Designing a minibinder against a Chryseobacterium DMP19 domain protein

Target sequence: MENIIDKTYSEAVKGLNEEILNNCDAWYEYVLSLPKTQQVVYTVALLNWQVENGGFHQYFFNSYGQFAYLTIKNLKLIGTPQRAELLDVATHLVNEEYLIEDTFRHLIFNRELSKIVDFDEILFNKLNDLDDKYYNMEDENILDFLEDYLNKQSKS

Starting binder, 91 residues: MRFFIEIDDDPEALRRELEKFRDYLPESLHERFDEMLEEILEEVDERRDEDFTLKGKVFDLESPDPPGIVVLVTRKGGKFKVNVKIFKPRR

Backbone model:
Amino acid sequence: MENIIDKTYSEAVKGLNEEILNNCDAWYEYVLSLPKTQQVVYTVALLNWQVENGGFHQYFFNSYGQFAYLTIKNLKLIGTPQRAELLDVATHLVNEEYLIEDTFRHLIFNRELSKIVDFDEILFNKLNDLDDKYYNMEDENILDFLEDYLNKQSKS
Amino acid sequence: MRFFIEIDDDPEALRRELEKFRDYLPESLHERFDEMLEEILEEVDERRDEDFTLKGKVFDLESPDPPGIVVLVTRKGGKFKVNVKIFKPRR
Repeated sequence: MENIIDKTYSEAVKGLNEEILNNCDAWYEYVLSLPKTQQVVYTVALLNWQVENGGFHQYFFNSYGQFAYLTIKNLKLIGTPQRAELLDVATHLVNEEYLIEDTFRHLIFNRELSKIVDFDEILFNKLNDLDDKYYNMEDENILDFLEDYLNKQSKS
Repeated sequence: MRFFIEIDDDPEALRRELEKFRDYLPESLHERFDEMLEEILEEVDERRDEDFTLKGKVFDLESPDPPGIVVLVTRKGGKFKVNVKIFKPRR
């Protein structure tokens, strides 16, 4: 039996298919079109699963990193501004030239950021330091805040 | 998953430690892992008594959520310092 986060995530992904996932703009538009609670779960839960598995480097190595800016907004929305700050710092380390979001998303999707793809030693170590901050953050338990958000939305 | 290991400057010990990570990878990556390991060990042997950092990586890039491994091996001050990060597929 799935918890409310997993159930909401399952609903969020029901419209995804290989055609959409293989098209950067179609995938982004799909996520933007989701009901807000599903969009929040999709973006925040994916971030959390990626960082818990392989850190911020994994998040940006995978196409999920294209959602970084939307995820920052959604982390703030659920009341986790320190999580949002960690992702913001990580995103600017990766997007060090401050490319506009659309350009950045396509570079992530196409695996065209060489420092990410080739595991540049300086970036790798800086992202590992951020991972440690993420793992050791005792406030803002991301799954608890996400669950509380979902419960509040279902009662409203 | 992340690992940090320090090893005396002994290439056989380095090989034994790195071999342990093979089992963290799906079988489809084992041959490429073995090739990466041999390349690292060959470079270590060619550069005896040099300080350096070597990078090895193996990923299944056909997957949208690619499993794999990256290894950084630094020889400095008579020791190997090894950083390993393993990417597992999403559950």

The target was the DNA mimic protein DMP19 C-terminal domain-containing protein from Chryseobacterium, or possibly one domain of it. All structures and binding outcomes here were predicted by a model, and none was measured in an experiment.

The site centred on three aromatic target residues, F61, F119 and F124, covered by binder F59, L61, P66, V70, L72 and F87. Around them, binder R2, K57 and K85 formed salt bridges with target D132, D118 and D131, respectively. Each mutant was made from and compared with the baseline, meaning the best design up to that point.

1. T53Y with L61F was predicted to be deleterious. In the baseline, binder T53 on strand 2 only grazed target E121, while binder L61, in a loop, lay against target F61. The mutant could not be placed reliably on the target. The larger rings may have been hard to accommodate, but their effects could not be separated.

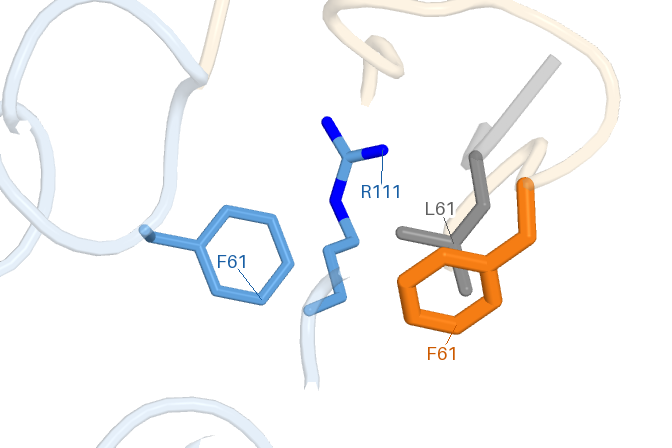
Binder L61F near target F61 and R111, with the old side chain in gray, the new one in orange and target residues in blue. Only one of the repeated predictions is pictured each time, with dashes for its possible hydrogen bonds; some don't hold up in repeat predictions, and the text doesn't count them.

2. P64R gave a large predicted gain. The binder's loop proline had made only glancing contact with target N62 and R111. Arginine reached a further patch of the target, forming a salt bridge with E18, packing against L21 and W27, and hydrogen bonding to N22, with a backbone hydrogen bond to R111 as well. Its long stem and charged tip probably suited this mix of nonpolar and polar partners. P64R was carried forward in the new baseline.

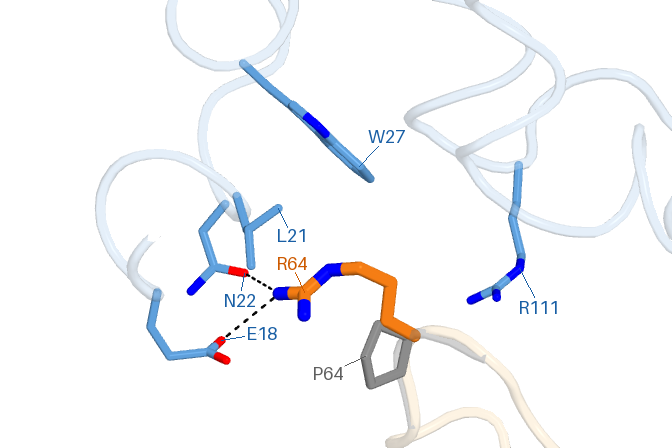
Binder P64R with target E18, L21, N22, W27 and R111.

3. K57G made the modelled interaction much weaker. From binder strand 2, lysine had paired with target D118, hydrogen bonded to the V117 backbone and rested on F119. Glycine kept no stable contact. Binder K55 also lost its bond to the target F119 backbone, R64 its bridge to target E18, and F87 its contact with target G54. New hydrogen bonds from binder T53 and D65 to target E121 and Y64, respectively, apparently did not compensate.

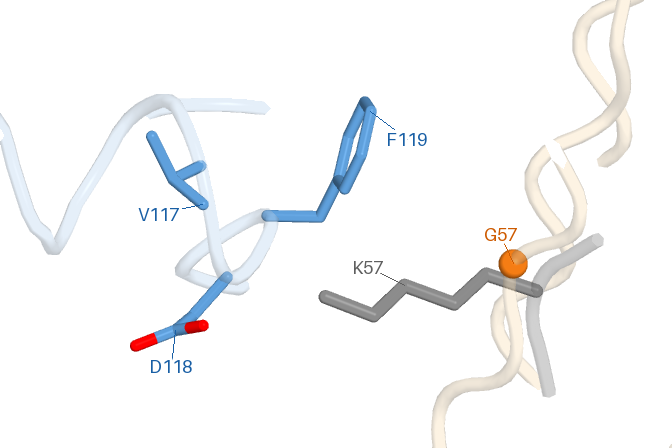
Binder K57G beside target V117, D118 and F119.

4. V70T with L72T ranked far worse. On binder strand 3, V70 had covered target F119 and F124, and L72 had met target E121 and F124. No dependable binding pose emerged for the mutant. Threonine is about the size of valine but smaller than leucine, so added polarity beside the rings, lost packing or both could have been responsible.

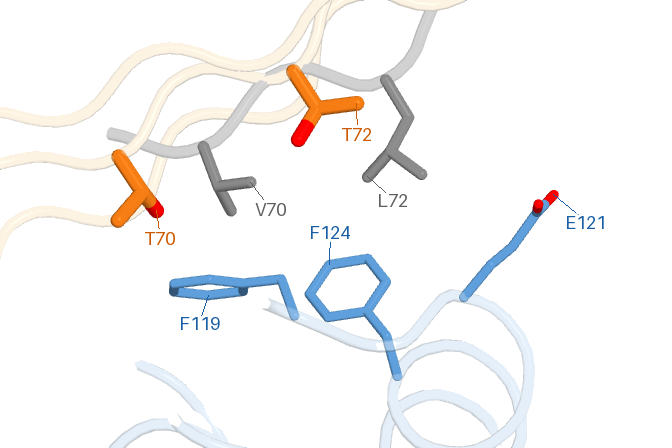
Binder V70T and L72T with target F119, E121 and F124.

5. The predicted effect of R64V was strongly negative. Valine in this binder loop touched target W27 and Y64 and kept the backbone bond to R111, but gave up target E18, L21 and N22. Binder V70 and F87 also lost contact with target F124 and G54, respectively. A short nonpolar side chain seemed to replace only part of what arginine supplied.

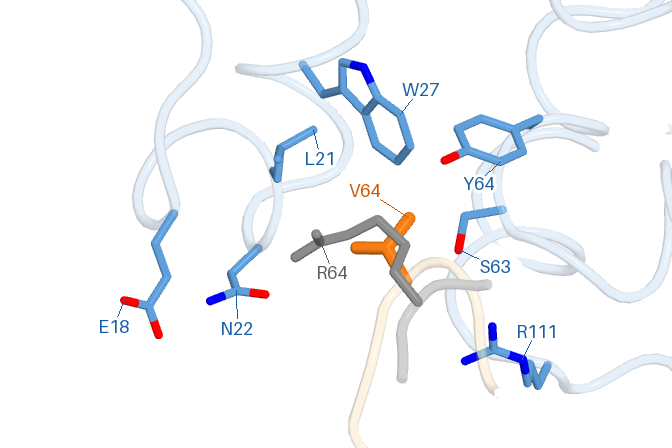
Binder R64V among target E18, L21, N22, W27, S63, Y64 and R111.

6. R64L with F87H produced a large predicted loss. Binder F87, on strand 4, had nestled against target G54, Q58, F61 and F119. Histidine offered a smaller, more polar ring there, and leucine could not reproduce the salt bridge from binder R64 to target E18. Either might have mattered, but the mutant's placement was too uncertain to interpret.

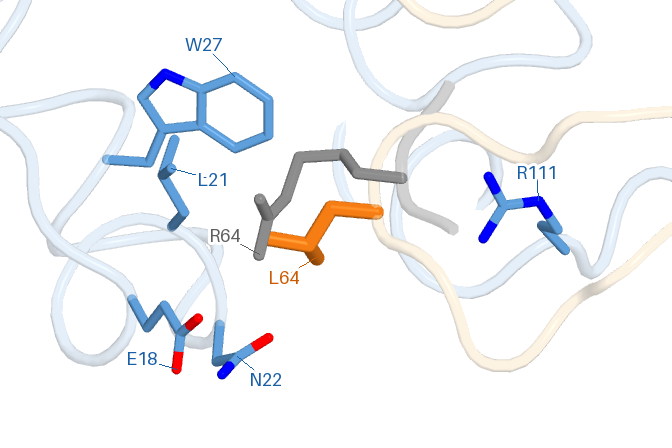
Binder R64L with target E18, L21, N22, W27 and R111.

7. V70F with F87M was predicted to be strongly deleterious. Binder F70 still met target F119 and F124, and M87 retained target Q58, F61 and F119, though not G54. Farther away, binder L61 lost target F61, and R64 lost target E18 and L21. New packing appeared between binder R64 and target F109, and between binder D65 and target N62. Reshaping the hydrophobic centre may therefore have disturbed the neighbouring binder loop.

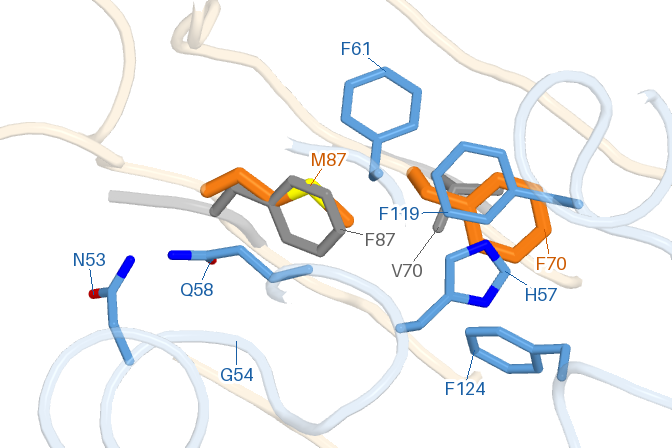
Binder V70F and F87M with target G54, Q58, F61, F119, F124 and nearby residues.

8. With R64D, the modelled interaction became far weaker. Aspartate merely brushed target S63, and all of the binder arginine's contacts disappeared. It was probably too short to span the patch, and its negative charge would be expected to repel target E18.

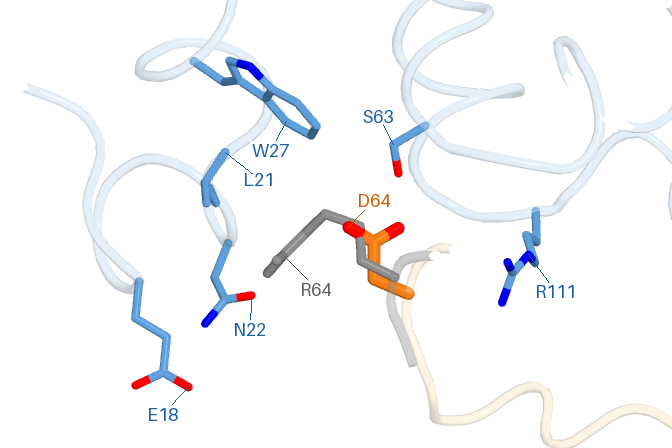
Binder R64D with target E18, L21, N22, W27, S63 and R111.

9. P66I ranked worse. Like the binder's loop proline, isoleucine lay against target F61 and R111, and it added a backbone hydrogen bond to target N62. Meanwhile, binder D65 switched its hydrogen bond from target N62 to target Y64. These contacts did not clearly explain the result, although proline's rigidity may have helped hold the loop in shape.

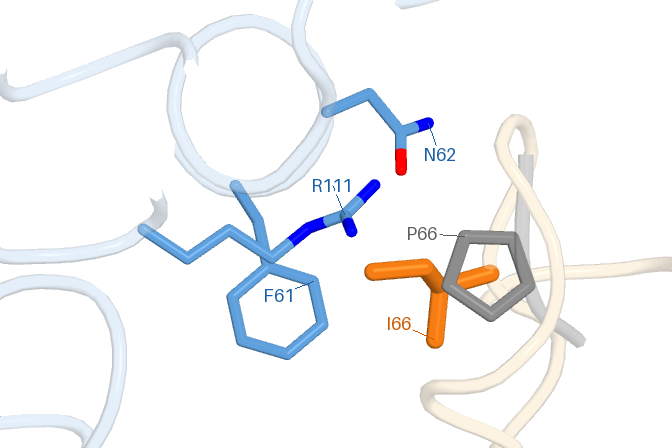
Binder P66I beside target F61, N62 and R111.

10. F59Y had a large negative predicted effect. Phenylalanine in the binder loop had contacted both target F61 and F119, whereas the tyrosine mutant had no reliable pose. The only addition was a hydroxyl, which suggested that this aromatic cluster lacked either the room or a hydrogen bonding partner for it.

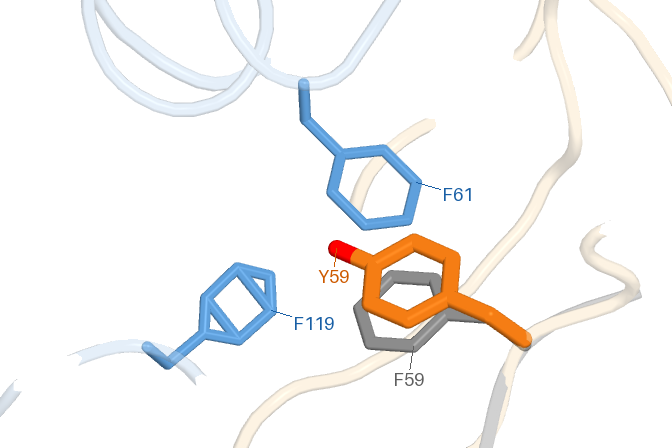
Binder F59Y with target F61 and F119.

11. V70L brought a large predicted loss. The valine on binder strand 3 had sat against target F119 and F124, and with leucine the model could not settle on a binding arrangement. Leucine is also nonpolar, so its extra bulk or the loss of valine's strand-favoring branching was the likelier cause.

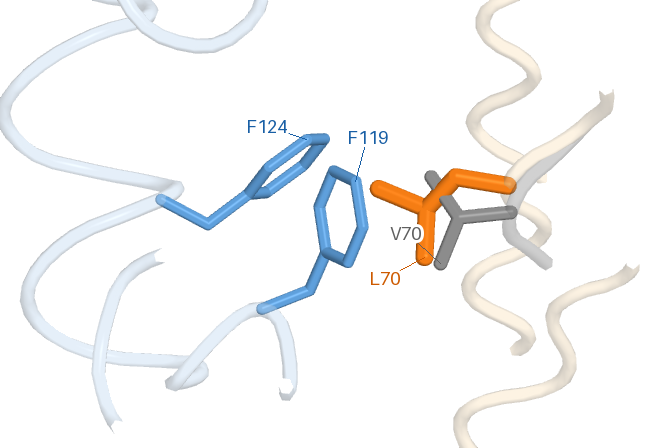
Binder V70L with target F119 and F124.

12. K57R was predicted to be deleterious. Arginine on binder strand 2 preserved the salt bridge to target D118 and the packing against F119, but lacked lysine's hydrogen bond to the target V117 backbone. Positive charge alone seemed insufficient, perhaps because lysine's compact tip could serve both polar partners at once.

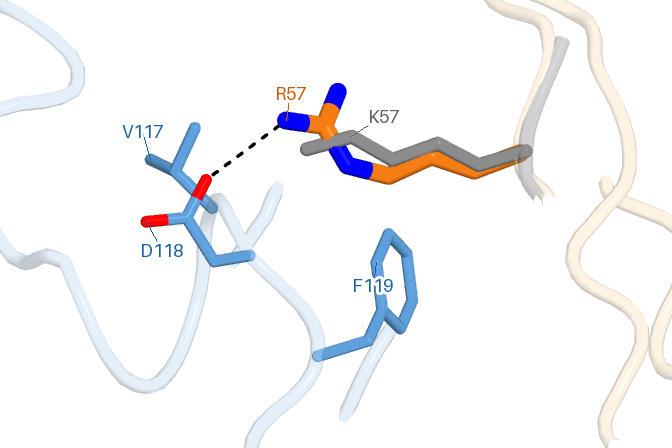
Binder K57R beside target V117, D118 and F119.

13. K57E with V70S greatly weakened the modelled interaction. The mutant's contacts could not be read with confidence. Glutamate put a negative charge where binder K57 had paired with target D118, while serine put a small polar group where binder V70 had covered target F119 and F124. Both were plausible liabilities.

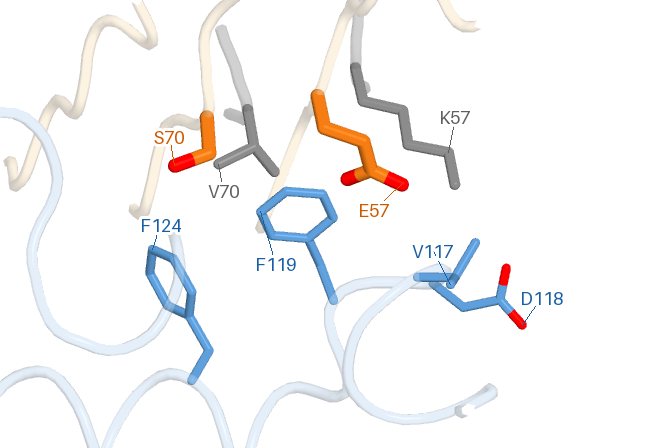
Binder K57E and V70S with target V117, D118, F119 and F124.

14. F59I with R64F ranked far worse. These binder loop substitutions removed the ring that had met target F61 and F119, along with the charged group that had engaged target E18 and N22. An aromatic residue might seem a natural partner for target W27, but no trustworthy pose supported that idea, and neither substitution could be blamed alone.

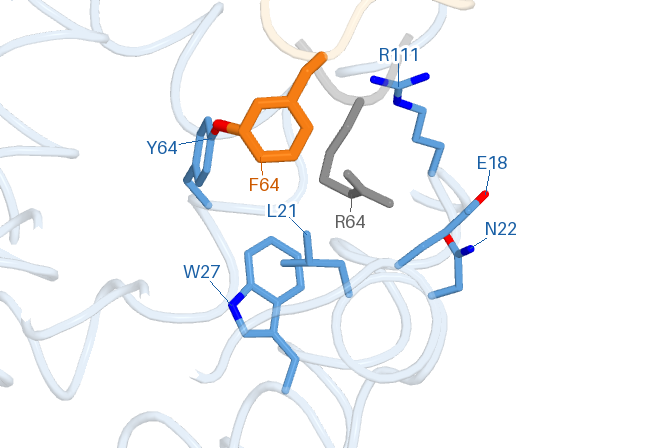
Binder R64F among target E18, L21, N22, W27, Y64 and R111.

15. For D65L with N83Y, the predicted effect was strongly negative. Binder loop residue D65 had hydrogen bonded to target N62 and leaned on target Y64, while binder N83 on strand 4 scarcely reached target F124. The mutant's position was uncertain. Losing the polar side chain at 65 or adding bulk at 83 could have contributed.

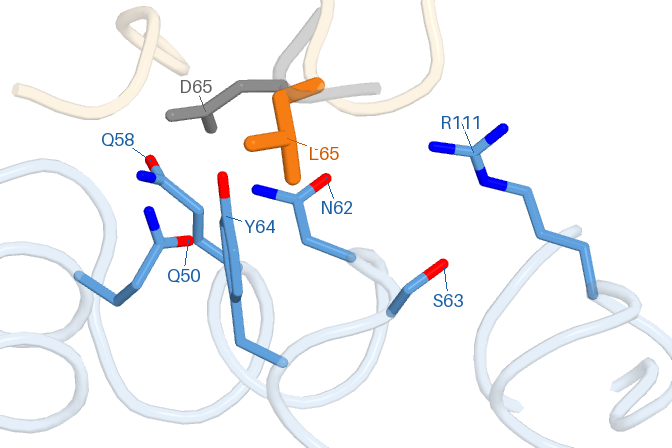
Binder D65L, with the mutant overlaid on the baseline pose, near target Q50, Q58, N62, S63, Y64 and R111.

16. R2T with F87Q was predicted to be highly deleterious. Binder R2 on strand 1 had lain against target N128 and formed a salt bridge with D132. Threonine removed that charge, and glutamine removed the binder ring beside target G54, Q58, F61 and F119. Lost aromatic packing was a reasonable suspect, but there was no reliable pose in which to check it.

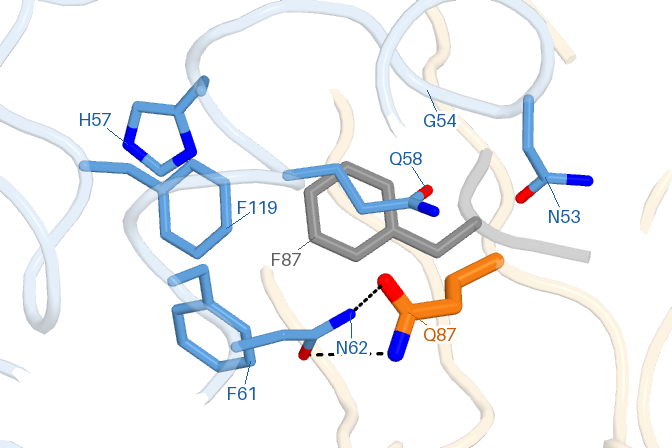
Binder F87Q with target G54, Q58, F61, F119 and nearby residues.

17. R2N with L72F was predicted to be beneficial. On binder strand 3, F72 kept leucine's contacts with target E121 and F124 and also reached F119. On strand 1, binder N2 only skimmed target F124 and N128, giving up the bridge to D132, and binder K85 lost its packing and hydrogen bond with target G54. Broader aromatic packing may have outweighed those losses, although neither substitution was tested alone. Both were carried forward.

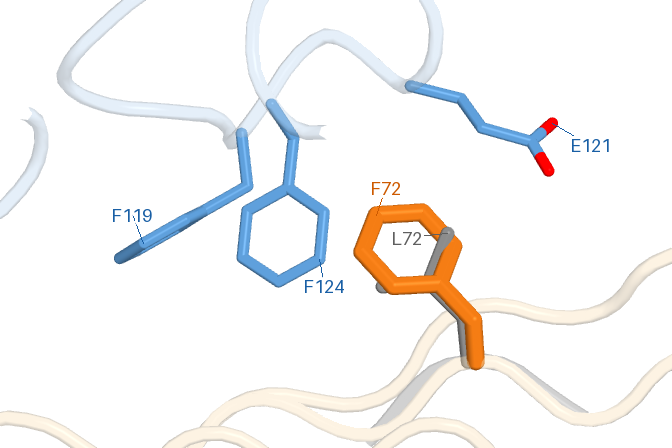
Binder L72F with target F119, E121 and F124.

The best design was mutant 17, which carried R2N, P64R and L72F. It ranked far better than the starting binder, and its interface was predicted with confidence.

Final sequence: MNFFIEIDDDPEALRRELEKFRDYLPESLHERFDEMLEEILEEVDERRDEDFTLKGKVFDLESRDPPGIVVFVTRKGGKFKVNVKIFKPRR

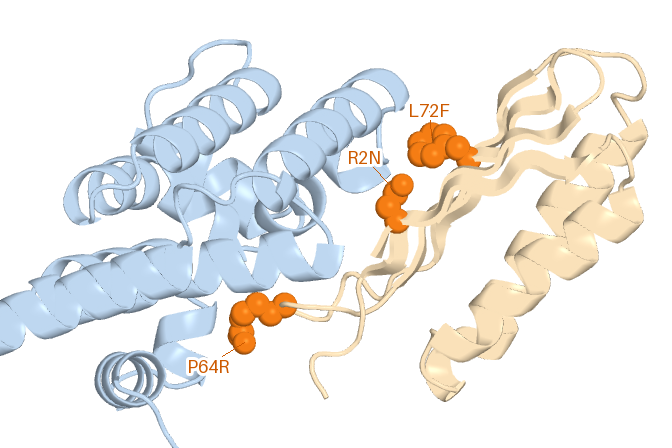
The whole final complex, with the target in pale blue, the binder in pale orange and side chains that differ from the start as orange spheres.

Overall, the predictions favored a closely fitted nonpolar surface over target F61, F119 and F124. On the binder, that meant phenylalanine at 59 and 87, a compact valine at 70, leucine at 61 and proline at 66. Phenylalanine at 72 was favored in combination with asparagine at 2, a pairing in which the salt bridge to target D132 was dispensable.

Around that centre, the predictions favored specific basic side chains. Binder R64 gave the clearest gain, spanning target E18, L21, N22 and W27, while binder K57 engaged both target D118 and the V117 backbone. The final model also retained contacts from binder K55 to the target D118 and F119 backbone, D65 to target N62, and K85 to target N128 and D131, though none of those positions was tested in isolation.

The substitutions to avoid, by these predictions, were a short or acidic residue at binder position 64, removal of the side chain at 57, and replacement of the proline at 66 with isoleucine. Even the conservative-looking F59Y, V70L and K57R ranked worse. Polar residues at binder positions 70, 72 and 87 also appeared unfavorable, although that evidence came only from double mutants.